User: The target is coenzyme F420-0:L-glutamate ligase / F420-1:L-glutamate ligase / nitroreductase family protein Rcas_3978.
Target sequence: MLVIAHKAISKAEGRTVRLSDVTAGERARALAAEHGRDPRHVEVVLRESAELVRAERGILICRTHHGLVCANAGVDASNAAADDELVMLPVDPDRSARALREHLAAERDVRPAVLVTDTFGRAWRLGQTDVAIGAAGIVPLEDWRGRRDAHGREMRATVVAVADAVAGAADLARSKDAGEPAVLVRGLGHHVSEADGPGAAALRRPLDEDLFG
Starting binder, 70 residues: MEIFVLRMDFPEDSGKTPFEKLLVEVDVAAELESSDVPPEDYEEFAREVLAKLGVDVSDVEQVTVRRRRR

In silico complex, binder last:
Amino acid sequence: MLVIAHKAISKAEGRTVRLSDVTAGERARALAAEHGRDPRHVEVVLRESAELVRAERGILICRTHHGLVCANAGVDASNAAADDELVMLPVDPDRSARALREHLAAERDVRPAVLVTDTFGRAWRLGQTDVAIGAAGIVPLEDWRGRRDAHGREMRATVVAVADAVAGAADLARSKDAGEPAVLVRGLGHHVSEADGPGAAALRRPLDEDLFG
Amino acid sequence: MEIFVLRMDFPEDSGKTPFEKLLVEVDVAAELESSDVPPEDYEEFAREVLAKLGVDVSDVEQVTVRRRRR
Repeated sequence: MLVIAHKAISKAEGRTVRLSDVTAGERARALAAEHGRDPRHVEVVLRESAELVRAERGILICRTHHGLVCANAGVDASNAAADDELVMLPVDPDRSARALREHLAAERDVRPAVLVTDTFGRAWRLGQTDVAIGAAGIVPLEDWRGRRDAHGREMRATVVAVADAVAGAADLARSKDAGEPAVLVRGLGHHVSEADGPGAAALRRPLDEDLFG
Repeated sequence: MEIFVLRMDFPEDSGKTPFEKLLVEVDVAAELESSDVPPEDYEEFAREVLAKLGVDVSDVEQVTVRRRRR
């Protein structure tokens, strides 16, 4: 499997903006003043958001147009090529993963699974972990429901987030201060499918099923 | 399961776009992933793949393939 940090894809797809090119609107300026933020940065965050879920103590938790709930709608300055540059998420990370897989099939005659990842904070827990925001060549959930546990009881709720588990494992191998966008994972061929599959979109809980809101 | 990190340093004046750099890294990563080459030879093999791709060695200053230790 290939695990690609989203920033390499975002930069390749032109998903960058210079702060000098941003005019902050009234909402962005109001939020920026309240939270001690750059109003131009907040403007980009709001453009990348379908919804502002929570704003508190300088932190904006947003729902992206993809349906991802994360800080700053995934907008980040921390590895930008220029000091005043922001990097946004890919428009369609599942399409990005499929496009890379199709490229490899055409040019290299190989079809590895491809994951596109970003680093998220988590509700009620300290720390960040990598998650899959795009996938091709893997079914991202493994459904164990109807199988029997070690005591012969039917499992009724066990569904494993395989793609997120792989993303987190791959990120353990990276140095956070080095540009290491590509990670190779070997020995998981039983999770690789010939078909591109449903993508990381299948990991998103429908809004009407969300217990946290 | 084995995990390998690939890093390539392109000089600022390489003449490569971000898209071209991504494709070089992804192509090399895929060749490594599908190879029978033992992991200790991955850095040398990656440089051989770069040569086959027609990437000028001066356009890639450093290639690092690092295994996650167990």
Both the structures and the outcomes here are computed by a model that scores predicted interfaces; nothing has been measured.
Trial 1 makes two substitutions in the binder, E31->W and R66->N. E31, on helix 1, packs against the target's R108. R66, on strand 2, hydrogen-bonds to the backbone of the target's A173 and forms a salt bridge with its E180. Assuming this variant were built, would it beat the best design so far, which is the start?

Advisor: Probably not; it is predicted to fall far short, so the start stays the best design so far. W31 still packs on R108, but N66 only grazes E180. Asparagine is shorter than arginine and uncharged, which likely explains the lost salt bridge. The two substitutions came together, so neither can be blamed alone.

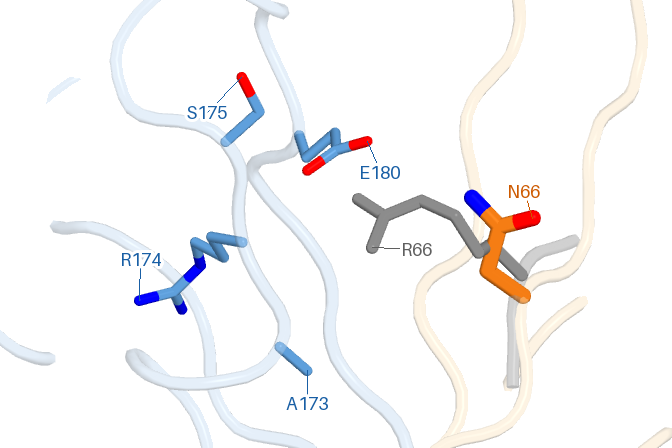
Close-up of R66->N near target residues A173, R174, S175 and E180, with the old side chain gray, the new one orange and the target blue. These views use one predicted model apiece and draw its polar contacts as dashes; the description keeps to bonds found in a majority of the models.

User: Trial 2 takes the start and applies L6->F, F19->M and L22->V. L6, on strand 1, has a backbone-to-backbone hydrogen bond with the target's A182. On helix 1, F19 packs on A12, and L22 on A8, I9 and A12. Does this variant outperform the best design so far?

Advisor: No, it is predicted to underperform badly, and the start is kept. F6 has no lasting contact with the target, M19 still packs on A12, and V22 reaches only A8. Valine is smaller than leucine, so it probably fills less of this greasy patch, though the three effects can't be separated.

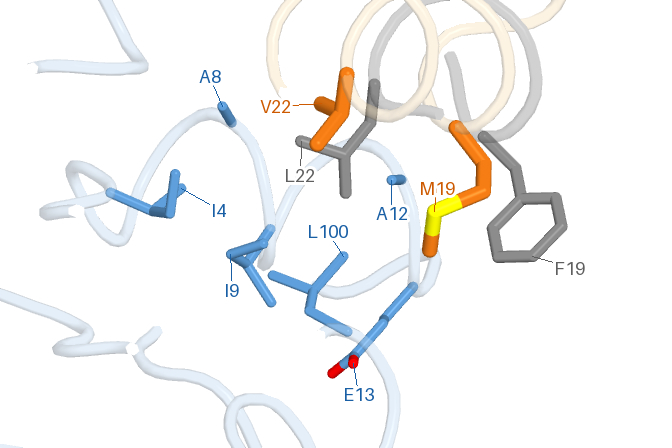
Close-up of L22->V and F19->M near target residues I4, A8, I9, A12, E13 and L100.

User: Trial 3 changes three helix 1 residues of the start: L22->A, E31->H and E33->N. L22 and E31 touch what they did before. E33's side chain hydrogen-bonds to the backbone of the target's M1 and packs on L2, while its own backbone bonds to R186. Is this variant predicted to bind more strongly?

Advisor: No, it appears to bind much more weakly, so the start remains the best design so far. A22 merely brushes A8 and P181, a likely result of alanine's small size. H31 still packs on R108. N33 keeps the bond to M1 and packs on L184, but its backbone bond to R186 is gone.

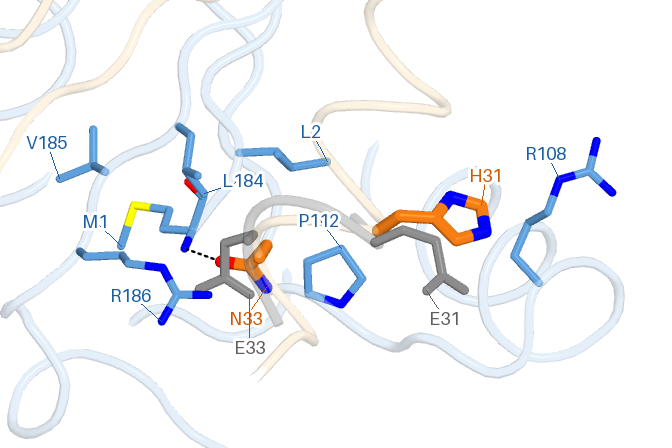
Close-up of E33->N and E31->H near target residues M1, L2, R108, P112, L184, V185 and R186.

User: Trial 4 applies L6->A, V26->M and E31->D to the start. V26, on helix 1, packs on the target's L100 and L104; L6 has its backbone bond to A182, and E31 packs on R108. Would this variant, if built, beat the best design so far?

Advisor: Probably not; the prediction puts it far behind, and the start stands. The model can't settle on how this variant would sit against the target, so there are no reliable new contacts to read. They can't explain the drop or say which substitution matters.

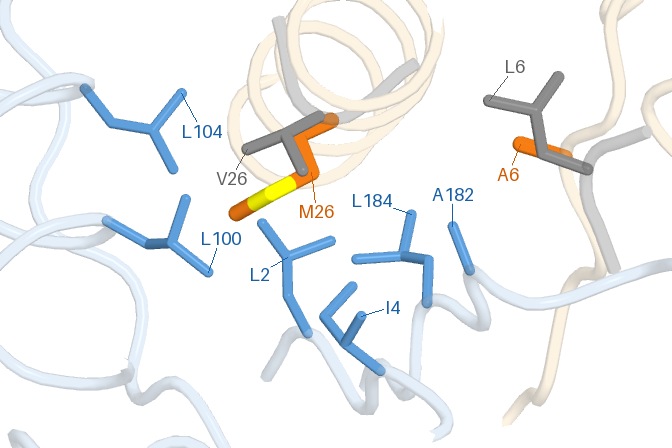
Close-up of V26->M and L6->A near target residues L2, I4, L100, L104, A182 and L184.

User: Trial 5 gives the start I3->W, L6->V and A30->M. I3, on strand 1, packs on the target's A169 and A173. L6 bonds to A182 through its backbone, and A30, on helix 1, packs on L104. Does the variant outperform the best design so far?

Advisor: No, it is predicted to underperform by a wide margin, so the start is retained. W3 actually touches more, adding A170, V183 and V185. V6 only skims A182, and M30 packs on V110 instead of L104. Elsewhere L22 loses I9 and A12, and V26 loses L100. The larger side chains may disturb the helix packing, but that is a guess.

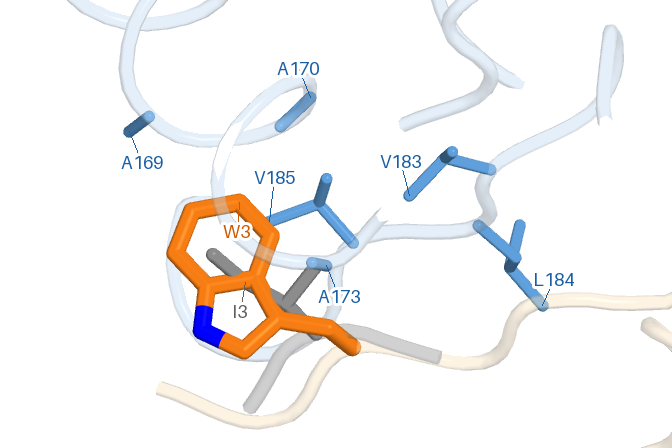
Close-up of I3->W near target residues A169, A170, A173, V183, L184 and V185.

User: Trial 6 makes V5->Y and V26->R in the start. V5, on strand 1, packs on the target's A173 and E180, and V26 on L100 and L104. Is this variant predicted to bind the target more strongly?

Advisor: No, it appears to bind far more weakly, and the start is still the best design so far. Y5 spreads over A173, R174, A178, P181 and V183. R26 gains a salt bridge with E107 and keeps L104 but loses L100, and the backbone bond between L6 and A182 disappears. A charged arginine probably suits the greasy L100 side less well than valine, though Y5 may share the blame.

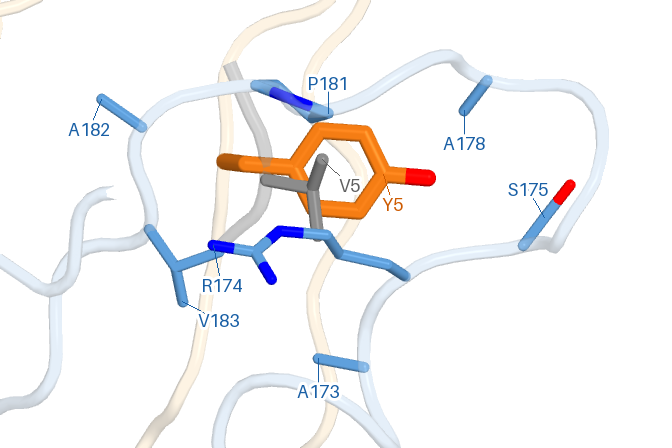
Close-up of V5->Y near target residues A173, R174, S175, A178, P181, A182 and V183.

User: Trial 7 puts L6->R, R7->I and E31->Q into the start. R7, on strand 1, packs on the target's E180; L6 bonds to A182 through its backbone, and E31 packs on R108. Assuming it were built, would it win?

Advisor: Probably not; it is expected to fall far short, leaving the start in place. Again the model finds no dependable placement on the target, so the contacts give no explanation. R7->I does remove a positive charge beside the acidic E180, which seems unlikely to help.

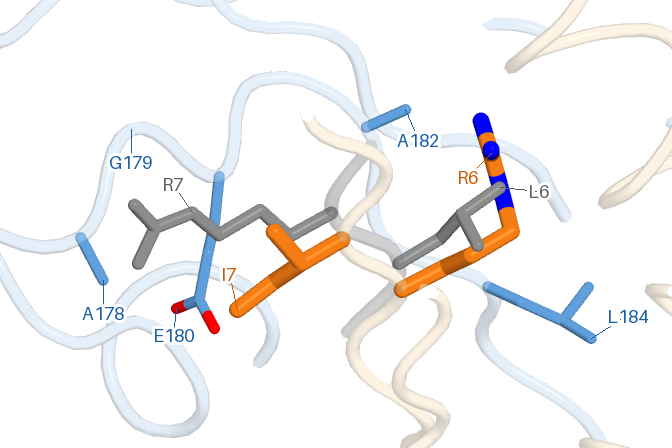
Close-up of R7->I and L6->R near target residues A178, G179, E180, A182 and L184.

User: Trial 8 applies F19->H, L23->G and L53->A to the start. F19 packs on the target's A12, and L23, also on helix 1, on H103. L53, on helix 2, only grazes R108. Does this variant outperform the best design so far?

Advisor: No, it is predicted to underperform, plainly if not as severely as the others, and the start is kept. H19 still packs on A12 and A53 still grazes R108, but G23 has no steady contact. Glycine has no side chain to place against H103, a likely part of the loss.

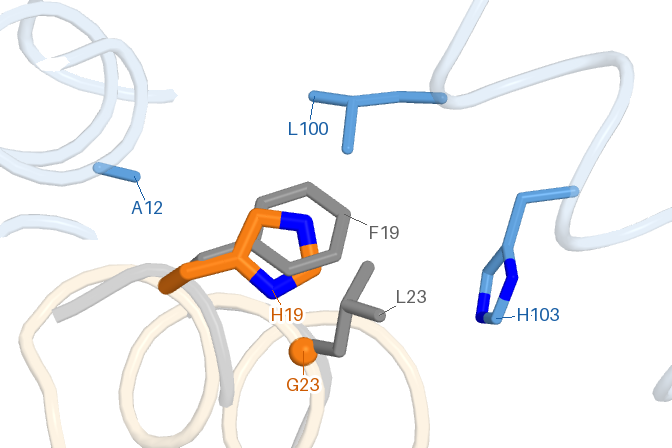
Close-up of F19->H and L23->G near target residues A12, L100 and H103.

User: Trial 9 makes D27->N and K52->E in the start. D27, on helix 1, hydrogen-bonds to the target's H103 and packs on H103 and R108. K52, on helix 2, has no steady contact. Is this variant predicted to bind more strongly?

Advisor: Yes, it appears to bind more strongly, so both substitutions are carried forward in a new best design so far. N27 keeps its hydrogen bond to H103 and its packing on R108. E52 forms a salt bridge with R108, and the unchanged R7 gains one with D177. Swapping a positive charge for a negative one near R108 is a plausible reason, but the pair was tried only together.

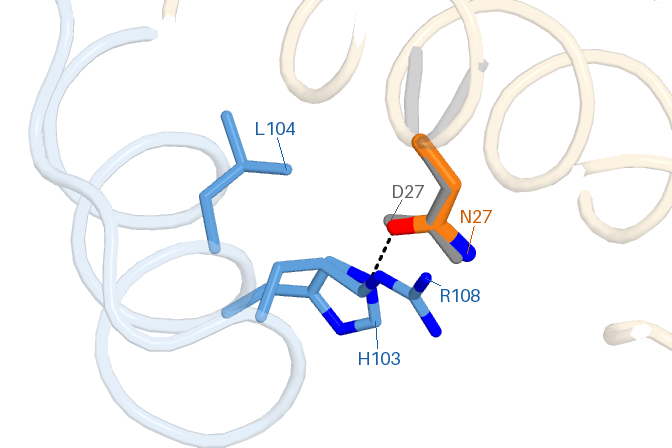
Close-up of D27->N near target residues H103, L104 and R108.

User: Trial 10 builds on that design with A29->L, E31->A and R68->G. A29, on helix 1, packs on the target's L2. E31 now has a salt bridge with R108 as well as packing on it, and R68, in a loop, packs on A173. Would this variant beat the best design so far?

Advisor: Most likely, yes; it is predicted to be better, and all three substitutions are carried forward. L29 packs on L2, A182, V183 and L184, while A31 and G68 just touch R108 and A173. The larger greasy side chain at 29 probably helps outweigh the lost salt bridge, though no variant tests it alone.

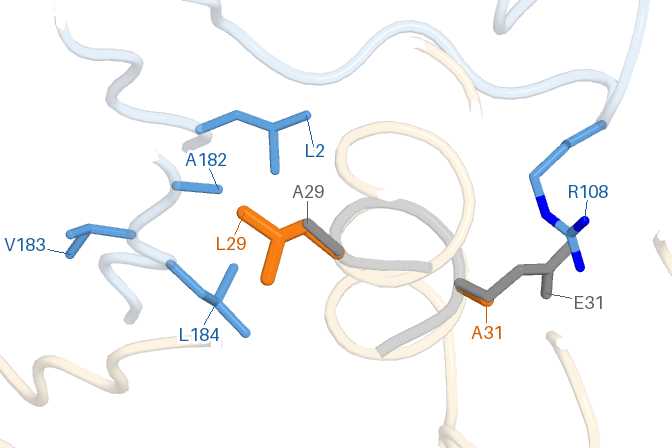
Close-up of A29->L and E31->A near target residues L2, R108, A182, V183 and L184.

User: Trial 11 adds S34->A, D41->N and R69->H to the new best. S34, on helix 1, grazes the target's V110; R69, in a loop, grazes L172; D41, on helix 2, has no steady contact. Does it outperform the best design so far?

Advisor: No, they are predicted to perform about alike, so the best design so far is unchanged. A34 still grazes V110, and neither N41 nor H69 has a steady contact. These positions had little contact to lose, which fits the result.

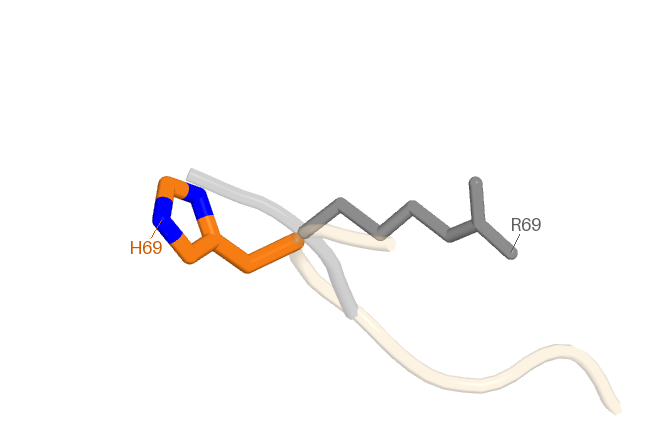
Close-up of R69->H, with no target residue near enough to be drawn.

User: Trial 12 instead makes K16->H and D59->N in the best design so far. Both are loop residues with no steady contact with the target. Is the variant predicted to bind more strongly?

Advisor: No, it appears comparable, and the best design so far stays. Neither H16 nor N59 gains a steady contact, so the interface likely feels little of either change.

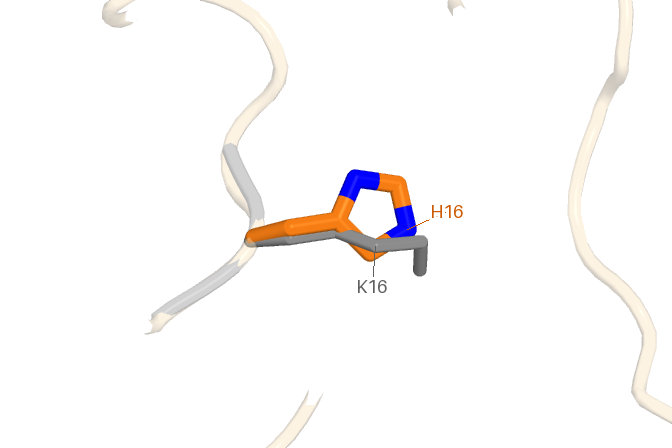
Close-up of K16->H, with no target residue near enough to be drawn.

User: Trial 13 applies E2->F, F4->Q and L29->D to the best design so far. On strand 1, E2 and F4 have backbone-to-backbone hydrogen bonds with the target's R186 and L184, and F4 also packs on both residues. L29 packs on L2, A182, V183 and L184. If built, would it win?

Advisor: Probably not; it is predicted to be far worse, so nothing is carried forward. F2 and Q4 keep their backbone bonds, and F2 adds packing on R186, which Q4 loses. D29 holds only L2. A charged aspartate is a poor match for that greasy patch, a likely contributor among three changes.

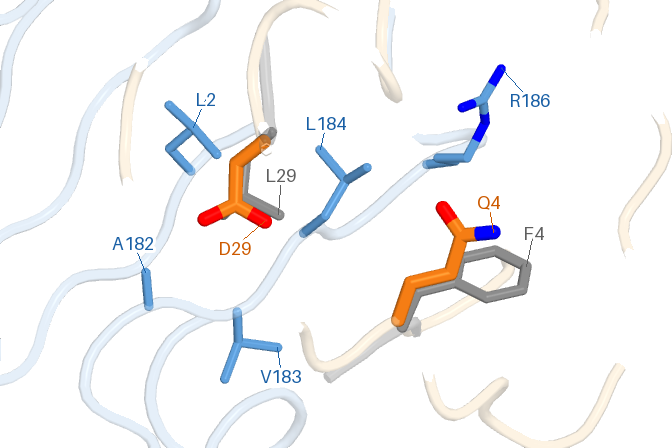
Close-up of L29->D and F4->Q near target residues L2, A182, V183, L184 and R186.

User: Trial 14 makes E2->V, L29->F and E33->M in the best design so far. E2 and L29 have the contacts just described. E33's side chain bonds to the backbone of M1 and packs on L184, and its backbone bonds to R186. Does this variant outperform?

Advisor: No, it is predicted to underperform heavily, and the best design so far holds. V2 keeps its backbone bond, and F29 packs on the same four residues as L29. M33 packs on P112 and L184 but loses both hydrogen bonds. Replacing a charged side chain with a greasy one probably costs the bond to M1.

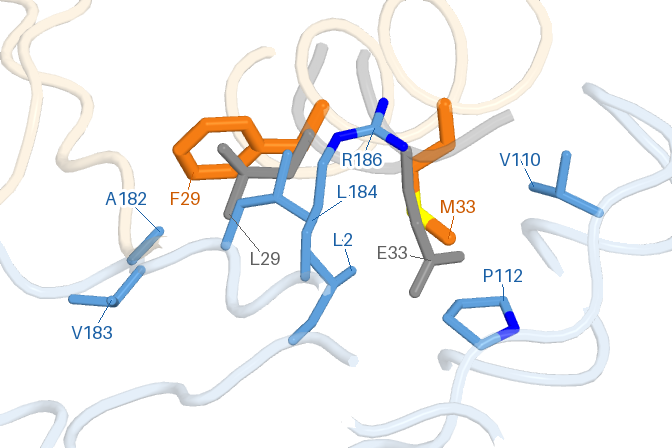
Close-up of L29->F and E33->M near target residues L2, V110, P112, A182, V183, L184 and R186.

User: Trial 15 gives the best design so far I3->F, N27->Q and Y42->D. I3 packs on the target's A169 and A173, N27 bonds to H103 and packs on R108, and Y42, on helix 2, grazes L184 and R186. Is it predicted to bind more strongly?

Advisor: No, it appears to bind much more weakly, so the best design so far is kept. F3 touches more, adding A170, V183 and V185. Q27 keeps R108 but loses the bond to H103, D42 has no steady contact, and L6 loses its backbone bond to A182. Glutamine is longer than asparagine, which may spoil the fit at 27, but the cause stays open.

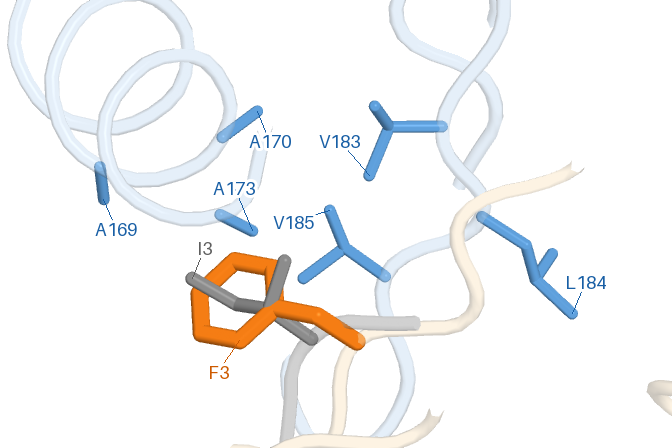
Close-up of I3->F near target residues A169, A170, A173, V183, L184 and V185.

User: Trial 16 makes N27->G, L29->F and R66->S in the best design so far. N27 and L29 have the contacts already given, and R66 bonds to the backbone of A173 and pairs with E180. Would this variant beat the best design so far?

Advisor: Probably not; it is predicted to fall far short, and the best design so far survives. G27 only grazes R108, F29 keeps all of L29's contacts, and S66 has no steady contact. Serine is short and uncharged, so losing the salt bridge with E180 likely hurts, alongside the lost bond to H103.

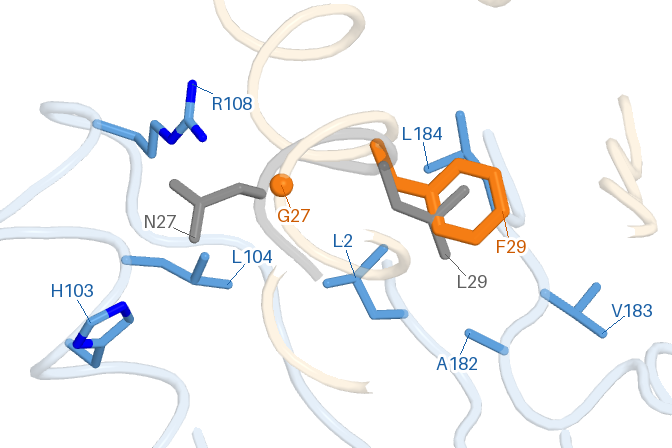
Close-up of L29->F and N27->G near target residues L2, H103, L104, R108, A182, V183 and L184.

User: With the trials done, which design is best?

Advisor: The one from trial 10, which carries D27->N, K52->E, A29->L, E31->A and R68->G. It is predicted to bind far more strongly than the start.
Final sequence: MEIFVLRMDFPEDSGKTPFEKLLVEVNVLAALESSDVPPEDYEEFAREVLAELGVDVSDVEQVTVRRGRR

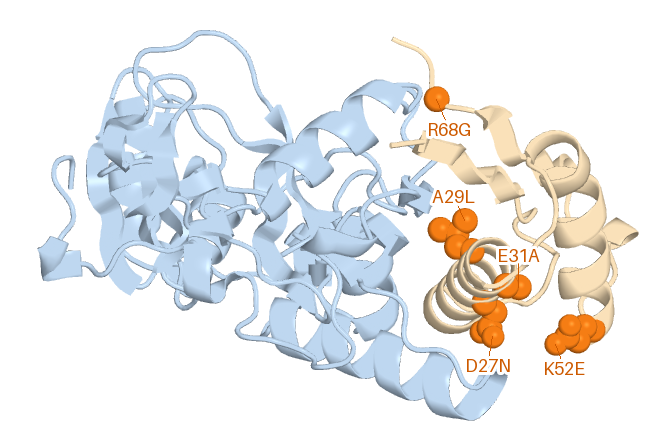
The whole final complex, with the target pale blue, the binder pale orange and the side chains that differ from the start as orange spheres.

User: What does this target want from a binder?

Advisor: The predictions favor a strand 1 that pairs with the target's A182, L184 and R186 through its backbone, with I3 and F4 packing alongside. Every replacement tried at L6 sits in a much weaker variant. At I3, larger aromatic rings gain contacts yet come with losses, so more contact is no guarantee.

Helix 1 needs greasy side chains of the right size: L22 and V26 toward I9, A12, L100 and L104, L23 on H103, and L29 on L2 and A182 to L184. Avoid shrinking L22 or L23, or putting charge at 26 or 29. Phenylalanine at 29 also appears only in losing variants, though its contacts don't say why.

Polar positions matter too. N27 suits H103, E33 holds M1, E52 pairs with R108, and R66 pairs with E180; shortening R66 loses that pairing both times. An acid at 31 seems dispensable, since alanine is there in the best design. Positions 16, 34, 41, 59 and 69 appear tolerant. Most substitutions were tried in groups, so these are leanings, not proof.